Editing an antibody Fv against an HTH cro/C1-type domain-containing protein

The starting design is an antibody Fv, made of a heavy-chain (HC) and a light-chain (LC) variable domain, and it has no well-defined placement on its target, an HTH cro/C1-type domain-containing protein. All structures and binding outcomes here are computed predictions, and none comes from a laboratory measurement.

Target sequence: MKTKVKELRTEVKMTQQQLADLVYVSSRTIISIEKGQYSPSLMLAYRMAQVFGVTVEDLCCLKENKELEDRQYEDL

Starting design: VH: EVQLVESGGGLVQPGRSLRLSCTASGFTFREYFMDWVRQAPGKGLEWVAEINSPGSDVHTEYAESVKGRFTISRDDSKSIVYLQMNSLRTEDTALYYCTRLAIAVENDREFVWLDVWGKGTTVTVSS VL: DIQMTQSPSSVSASVGDRVTITCRASQSISNNFNWYQQKPGKAPKLLIYKASTLQSGVPSRFSGSGSGTDFTLTISSLQPEDFASYFCQQTLKTPFTFGGGTKVEME

In silico complex, binder last:
């Protein structure tokens, strides 16, 4: 899943460990999310969105991710 | 054929410094956290240090016994992880293993394990 | 730091025996827990991760169980290549501490 976590975090000069502490996960979880290797749970996404003052839709790029996922159904 | 090859061990006097190197091959080095684990002669395993993958701020962790004396670093262009060991003590005498950290996240919970080990490089700290 | 108490420190066994090794954590670590095997003169090798998941290439005679504080490694029928030292490790938080090891040796 593509997210804006890295962009928003670095814009405010926050470390991965600082974000992890604020949302009650490890820095390794934040890194996995930023690499697109792990999709956060809805509640984790919401906690991160509140830290950055954005919506879950914007943080998790839901419009773009939906469009990418929808392409696999068009081949049916 | 994932491989980790350590080098730079040797015999040194207490108070001196030594730099260990670990050359990685067969995998995308920049995607992995890397750890050092040591084993004193005839003893068990002791986790020493860890460095995160690049692409963000550098994050390092150290065992309390080596904090302030050892520094882990990496050069991703060369696929090498380093352990700079300063102010060496006799207690630092050990076989030092370079290890690769595997990470999985499930239900927002992380799991880690050391899935690849080098053969180690011997450090002997003696007068 | 989370301490890992491993027992027994050694076990004498014969080929075909069932061998059980235990490890206890000083606090709950859920299933953030791994087992490693080390043959004499060799580096450790990952055996089991997440308490019960076998690493690729590990024979099915090895099994891991437990969650929380009490963990068990079982070798259902010991083979000649299984004479080695075994180490548990917690990975809930750094430092990722190891147990003291269990040497499985020929009777």
């Amino acid at each position: 899943m593509k997210t804006k976590v890295k962009e928003l975090r670095t814009e405010v000069k926050m470390t991965q460990q600082q974000l992890a502490d604020l949302v009650y996960v490890s820095s390794r979880t934040i890194i996995s999310i930023e690499k697109g290797q792990y999709s956060p749970s809805l509640m984790l996404a919401y906690r991160m969105a509140q830290v950055f003052g954005v919506t879950v839709e914007d943080l998790c790029c839901l419009k773009e991710n939906k469009e990418l996922e929808d392409r696999q159904y068009e081949d049916l | 054929e994932v491989q980790l090859v350590e080098s730079g061990g040797g015999l040194v006097q207490p108070g001196r410094s030594l730099r260990l190197s670990c050359t990685a091959s067969g995998f995308t080095f920049r995607e992995y956290f890397m750890d050092w684990v040591r084993q004193a002669p005839g003893k068990g395993l002791e986790w020493v240090a860890e460095i995160n993958s690049p692409g963000s701020d550098v994050h390092t962790e150290y065992a309390e016994s080596v904090k302030g004396r050892f520094t882990i670093s990496r050069d991703d262009s060369k696929s090498i992880v380093y352990l700079q060991m300063n102010s060496l003590r006799t207690e630092d005498t050990a076989l030092y293993y370079c290890t690769r950290l595997a990470i999985a996240v499930e239900n927002d919970r992380e799991f880690v394990w050391l899935d690849v080990w080098g053969k180690g490089t011997t450090v002997t700290v003696s007068s | 730091d989370i301490q890992m108490t491993q027992s027994p420190s050694s076990v004498s066994a014969s080929v075909g025996d069932r061998v059980t090794i235990t490890c206890r954590a000083s606090q709950s670590i859920s299933n953030n827990f791994n087992w490693y095997q080390q043959k004499p003169g060799k580096a450790p090798k990952l055996l089991i991760y997440k308490a019960s998941t076998l690493q690729s290439g590990v024979p099915s005679r090895f099994s891991g169980s437990g969650s929380g504080t009490d963990f068990t490694l079982t070798i259902s029928s010991l083979q000649p290549e299984d004479f080695a030292s075994y180490f548990c490790q917690q990975t809930l938080k750094t430092p990722f501490t190891f147990g003291g090891g269990t040497k499985v040796e020929m009777e």

Residues are numbered sequentially along each chain, without an antibody numbering scheme. Each trial edits the reference, meaning the best design so far, and is compared with it.

1. Does a variant with HC Arg30 to His, HC Gly55 to Ser, HC Leu101 to Thr and HC Glu110 to Arg bind more tightly or more loosely than the starting design? Prediction: More loosely. The edits span CDR-H1 (position 30), CDR-H2 (55) and CDR-H3 (101 and 110). Neither design settles reliably on the target, so contacts cannot explain the result, and no single edit can be blamed. The starting design remains the reference.

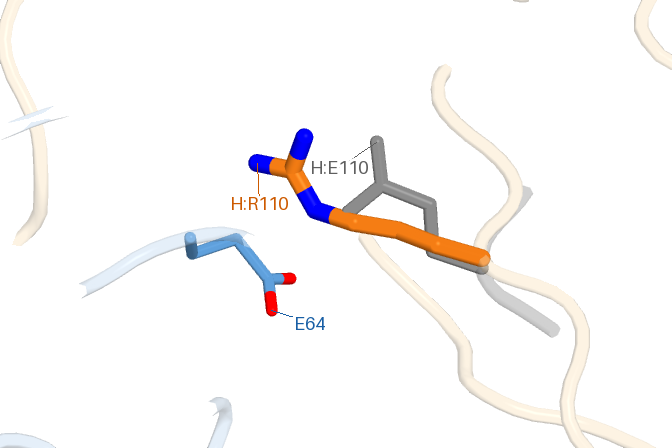
HC Glu110 to Arg with target Glu64, the old binder laid onto the new pose, showing the old side chain in gray, the new one in orange and the target in blue. Here and below, any dashes link polar atoms that lie close in one sampled model; the text counts only contacts that most of the models share.

2. Does the HC Glu110 to Asp variant lose affinity for the target? Prediction: No, it gains a great deal. The Fv now takes a definite position, in which HC Asp110 of CDR-H3 hydrogen-bonds to target Ser26 and lies against target Arg28, forming a salt bridge with it. Asp has the same charge as Glu but is one methylene shorter, which suggests that the reach of the carboxylate matters where this target loop meets a helix. The edit is carried forward.

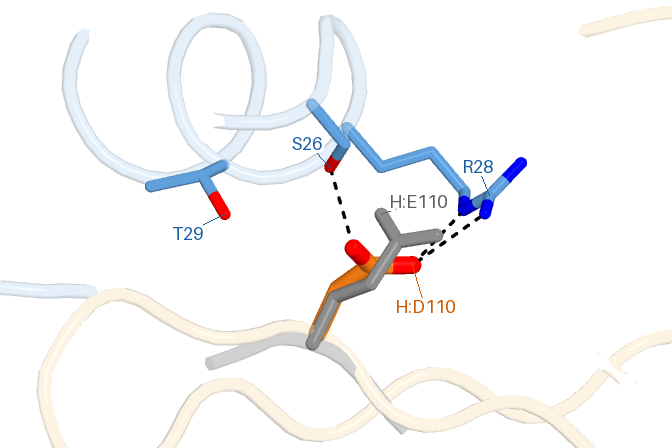
HC Glu110 to Asp, with target Ser26, Arg28 and Thr29.

3. Does a variant with HC Glu31 to Tyr, HC Asp57 to Glu, HC Arg109 to Lys and LC Leu92 to Phe bind more tightly than the reference? Prediction: No; binding is weaker. In CDR-H1, HC Tyr31 loses the faint contact that Glu makes with target Lys35. In CDR-H2, HC Glu57 keeps the salt bridge to target Arg9 and adds packing against target Gln16. HC position 109 still grazes target Thr29, and LC position 92 in CDR-L3 has no lasting contact either way. These small shifts reveal no culprit, and all four edits are dropped.

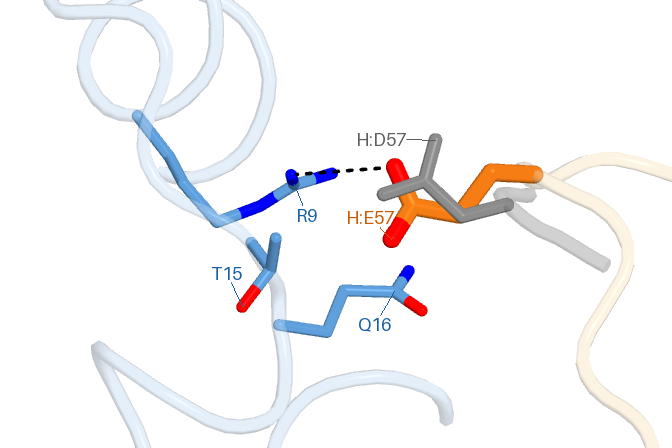
HC Asp57 to Glu, with target Arg9, Thr15 and Gln16.

4. Would the HC Gly55 to Trp variant hold the target more tightly or more loosely than the reference does? Prediction: Neither; it binds about as well. This CDR-H2 glycine makes a backbone hydrogen bond to target Lys6. Trp makes one to target Gln16 instead and rests against target Lys35. HC Glu31 also gains a salt bridge to that lysine, and HC Asp57 meets target Gln16. The added contacts bring no clear advantage, so Gly stays.

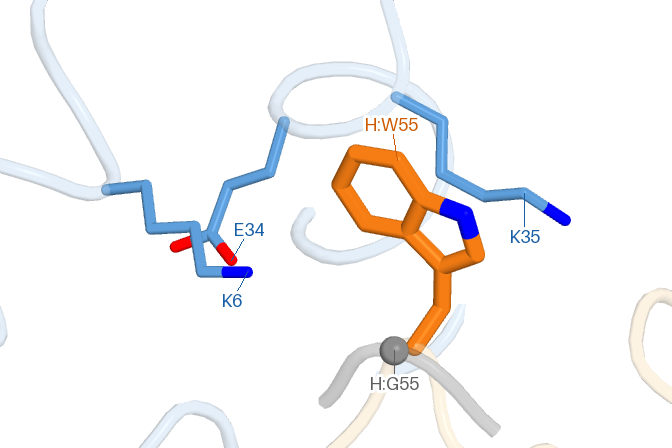
HC Gly55 to Trp, with target Lys6, Glu34 and Lys35.

5. Does editing HC Ser56 to Thr cost affinity? Prediction: No, affinity is preserved. Ser at this CDR-H2 position only brushes target Gln16 and Ile31, whereas Thr leans on target Lys6. Thr keeps the hydroxyl and adds a methyl group, apparently exchanging one minor contact for another. The reference keeps Ser.

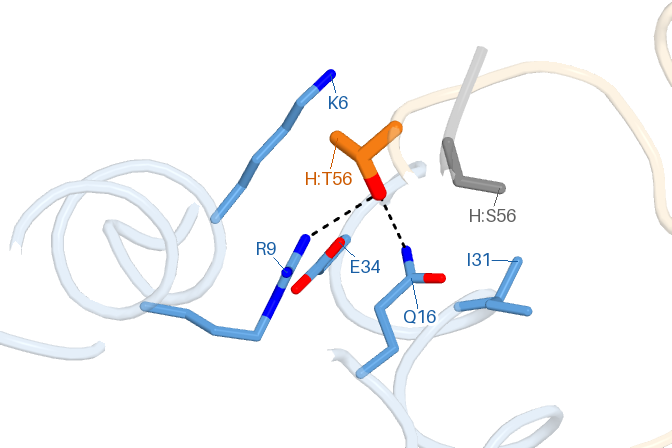
HC Ser56 to Thr, with target Lys6, Arg9, Gln16, Ile31 and Glu34.

6. Does the HC Asn107 to Met variant bind the target more tightly than the reference? Prediction: No; it binds more weakly. Both side chains make only glancing contact with target Tyr38, so the contacts do not explain the loss. A longer, less polar residue may suit this part of CDR-H3 less well. The edit is discarded.

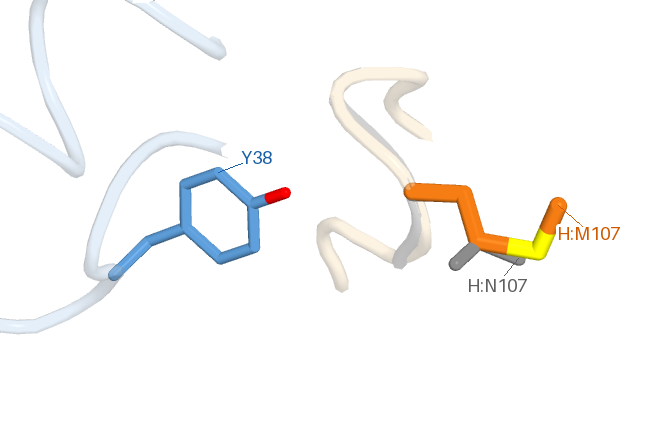
HC Asn107 to Met, with target Tyr38.

7. Is binding tighter or looser with HC Gly55 to Tyr? Prediction: Neither; it roughly matches the reference. The backbone hydrogen bond to target Lys6 gives way to packing against target Lys35, and HC Asp57 again meets target Gln16. As with Trp, there is room for an aromatic ring, but its gains may merely offset what is given up. Gly is retained.

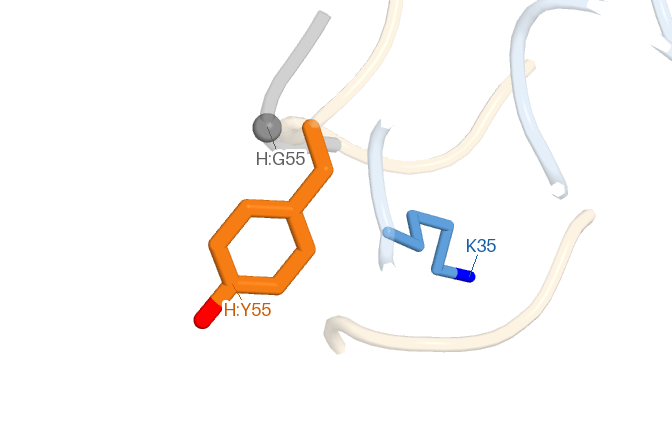
HC Gly55 to Tyr, with target Lys35.

8. Does the HC Asp110 to Asn variant lose affinity for the target? Prediction: Yes, and the loss is large. Asn keeps the hydrogen bond to target Ser26 and still lies against target Arg28, but its neutral amide cannot form the salt bridge. New packing between LC Phe96 and that arginine does not compensate. Because Asn and Asp are nearly the same size, the missing charge is the likely cause. Asp stays.

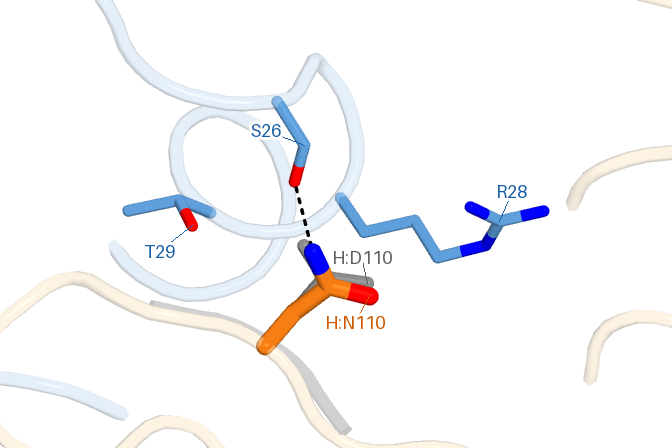
HC Asp110 to Asn, with target Ser26, Arg28 and Thr29.

9. Does HC Arg109 to Lys, on its own, tighten binding? Prediction: No, binding is essentially unchanged. Either residue gives CDR-H3 a positive charge and only skims target Thr29, so the guanidinium group seems dispensable. This suggests that the loss in trial 3 comes from the other edits or from the combination. The reference keeps Arg.

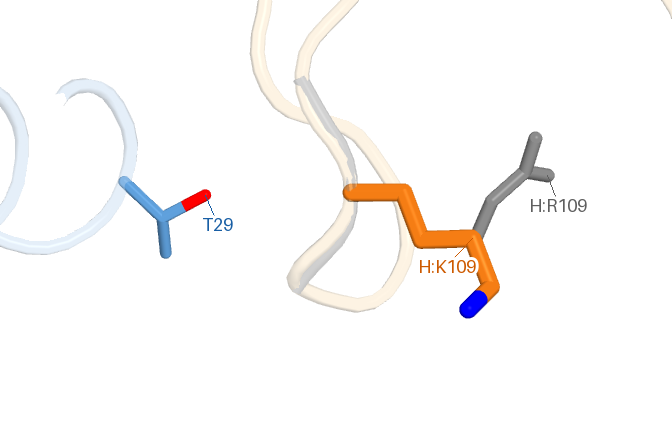
HC Arg109 to Lys, with target Thr29.

10. Would the HC Asn107 to Tyr variant bind more tightly or more loosely than the reference? Prediction: More loosely. The new ring has no more than the marginal contact with target Tyr38 that Asn has, and the design does worse despite a new hydrogen bond from HC Ser56 to target Arg9. The contacts offer no explanation, though together with Met the result hints that bulk is unwelcome here. Asn remains.

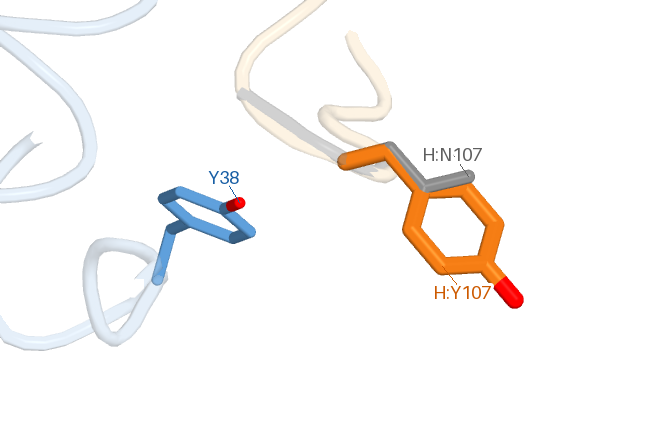
HC Asn107 to Tyr, with target Tyr38.

11. Does editing HC Asn52 to Ala reduce affinity? Prediction: No, it raises affinity. Neither residue at this CDR-H2 position touches the target consistently, so the effect is probably indirect, perhaps because a smaller side chain lets the loop settle better. HC Asp57 gains packing against target Gln16, but that also happens without benefit in trials 4 and 7 and is unlikely to be the whole reason. HC Ala52 joins HC Asp110 in the new reference.

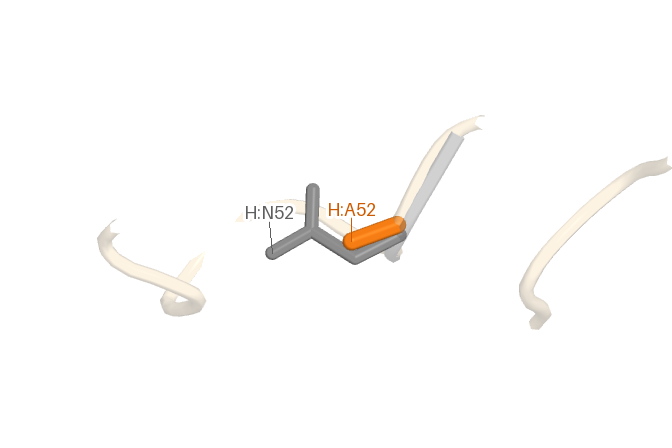
HC Asn52 to Ala, with no target residue near enough to be drawn.

12. Does the HC Asp110 to Glu variant bind more tightly than this new reference? Prediction: No; binding is far weaker. Glu keeps the hydrogen bond to target Ser26 and the salt bridge and packing with target Arg28, and it also presses against the serine. Elsewhere, however, HC Asp108 loses its backbone hydrogen bond to target Thr29, and HC Val112 loses its packing against target Arg28. The extra methylene plausibly displaces the neighboring parts of CDR-H3, so charge alone appears insufficient. Asp is kept.

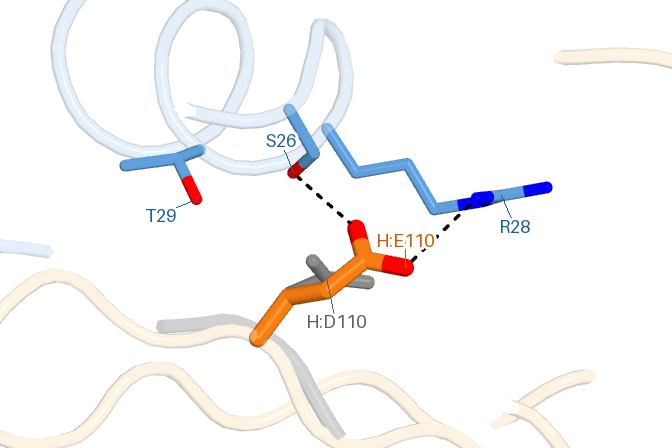
HC Asp110 to Glu, with target Ser26, Arg28 and Thr29.

13. Is the target held more tightly or more loosely with HC Val105 to Ile? Prediction: Neither; it is held about as well. Both branched, hydrophobic side chains sit against target Thr29 and Tyr38 from CDR-H3. The extra carbon is accommodated but finds no new partner. The reference keeps Val.

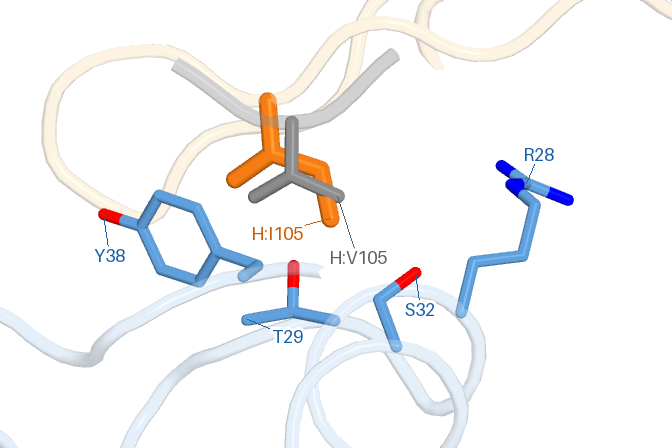
HC Val105 to Ile, with target Arg28, Thr29, Ser32 and Tyr38.

14. Does the HC Asn107 to Asp variant lose affinity? Prediction: No, affinity is maintained. Asp, like Asn, just grazes target Tyr38. Since this similarly sized residue is tolerated while Met and Tyr do worse, a small polar side chain seems to matter more here than whether it is neutral or negative. The edit is not carried forward.

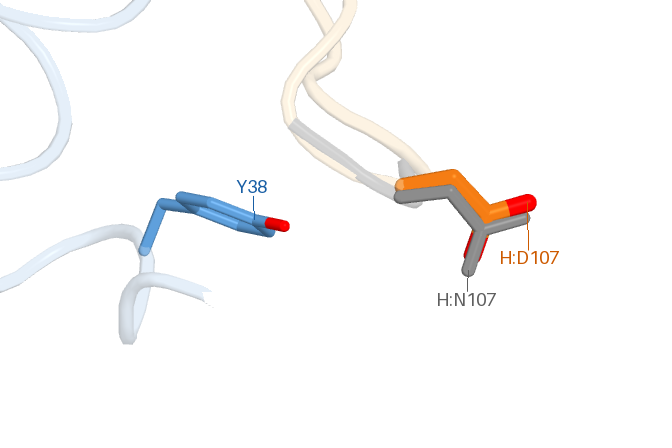
HC Asn107 to Asp, with target Tyr38.

15. Does a variant with HC Ser53 to Ile, HC Ile103 to Met, HC Val105 to Ile and LC Phe96 to Leu bind more tightly than the reference? Prediction: Yes, it binds more tightly. In CDR-H2, HC Ile53 trades the serine's hydrogen bond to target Lys35 for packing against target Ile31 and Lys35. In CDR-H3, HC Met103 keeps the contact with target Arg28, and HC Ile105 those with target Thr29 and Tyr38. In CDR-L3, LC Leu96 only brushes target Arg28, as Phe does. Elsewhere, HC His59 gains a hydrogen bond to target Ser27 and packing against target Ile31, HC Leu101 meets target Arg28, and HC Asp57 loses its packing against target Thr15. Fuller nonpolar coverage of this helix may explain the gain, but no single edit can be credited, and HC Ile105 alone makes no clear difference in trial 13. All four edits enter the reference.

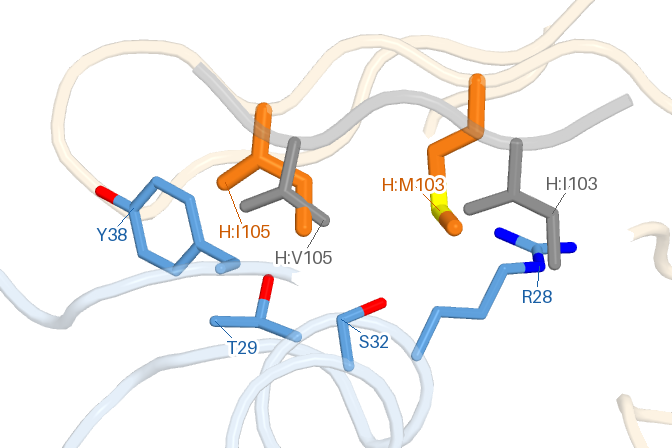
HC Val105 to Ile and HC Ile103 to Met, with target Arg28, Thr29, Ser32 and Tyr38.

16. Would the LC Lys93 to Ser variant bind more tightly or more loosely than the reference does? Prediction: Neither; it binds about as well. This CDR-L3 position has no persistent contact with the target before or after, which probably explains why removing a long, positive side chain matters little. Lys stays.

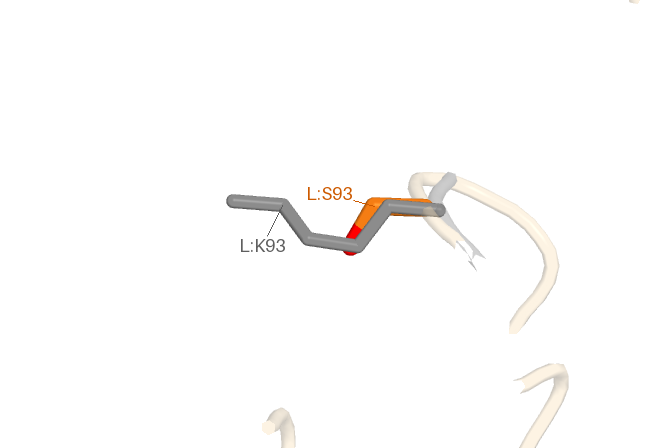
LC Lys93 to Ser, with no target residue near enough to be drawn.

The best design overall is the one from trial 15. It carries HC Asn52 to Ala, HC Ser53 to Ile, HC Ile103 to Met, HC Val105 to Ile, HC Glu110 to Asp and LC Phe96 to Leu. It is predicted to bind far better than the starting design, and its interface is modelled with confidence.

Final design: VH: EVQLVESGGGLVQPGRSLRLSCTASGFTFREYFMDWVRQAPGKGLEWVAEIAIPGSDVHTEYAESVKGRFTISRDDSKSIVYLQMNSLRTEDTALYYCTRLAMAIENDRDFVWLDVWGKGTTVTVSS VL: DIQMTQSPSSVSASVGDRVTITCRASQSISNNFNWYQQKPGKAPKLLIYKASTLQSGVPSRFSGSGSGTDFTLTISSLQPEDFASYFCQQTLKTPLTFGGGTKVEME

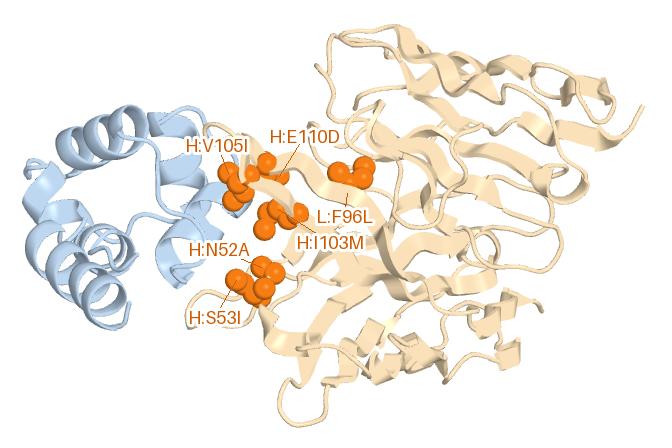
The whole final complex, with the target in pale blue, the binder in pale orange and the side chains that differ from the start as orange spheres.

What does this target want from a binder? The predictions favor a heavy chain that surrounds target Arg28 with acidic and nonpolar side chains. The clearest preference is for Asp at HC position 110, short and negatively charged, engaging both that arginine and target Ser26. HC Glu50 supplies another salt bridge to the arginine, while HC Phe33, Leu101, Met103 and Val112 pack around it.

On one flank, the predictions accept Val or Ile at HC position 105, against target Thr29 and Tyr38. HC Asp108 hydrogen-bonds with target Thr29, Tyr38 and Ser41 and touches target Leu44, although no trial tests a replacement. On the other flank, the favored design sets hydrophobic HC Ile53 against target Ile31 and Lys35, with a small Ala beside it at HC position 52. Polar links complete this side: HC Pro54 through a backbone hydrogen bond to target Lys35, HC His59 to target Ser27, and acidic HC Asp57 to target Arg9.

The predictions argue against lengthening or neutralizing HC Asp110, and against bulky residues such as Met or Tyr at HC position 107. They show no clear benefit from aromatic rings at HC position 55, conservative swaps at HC positions 56 and 109, or Ser at LC position 93.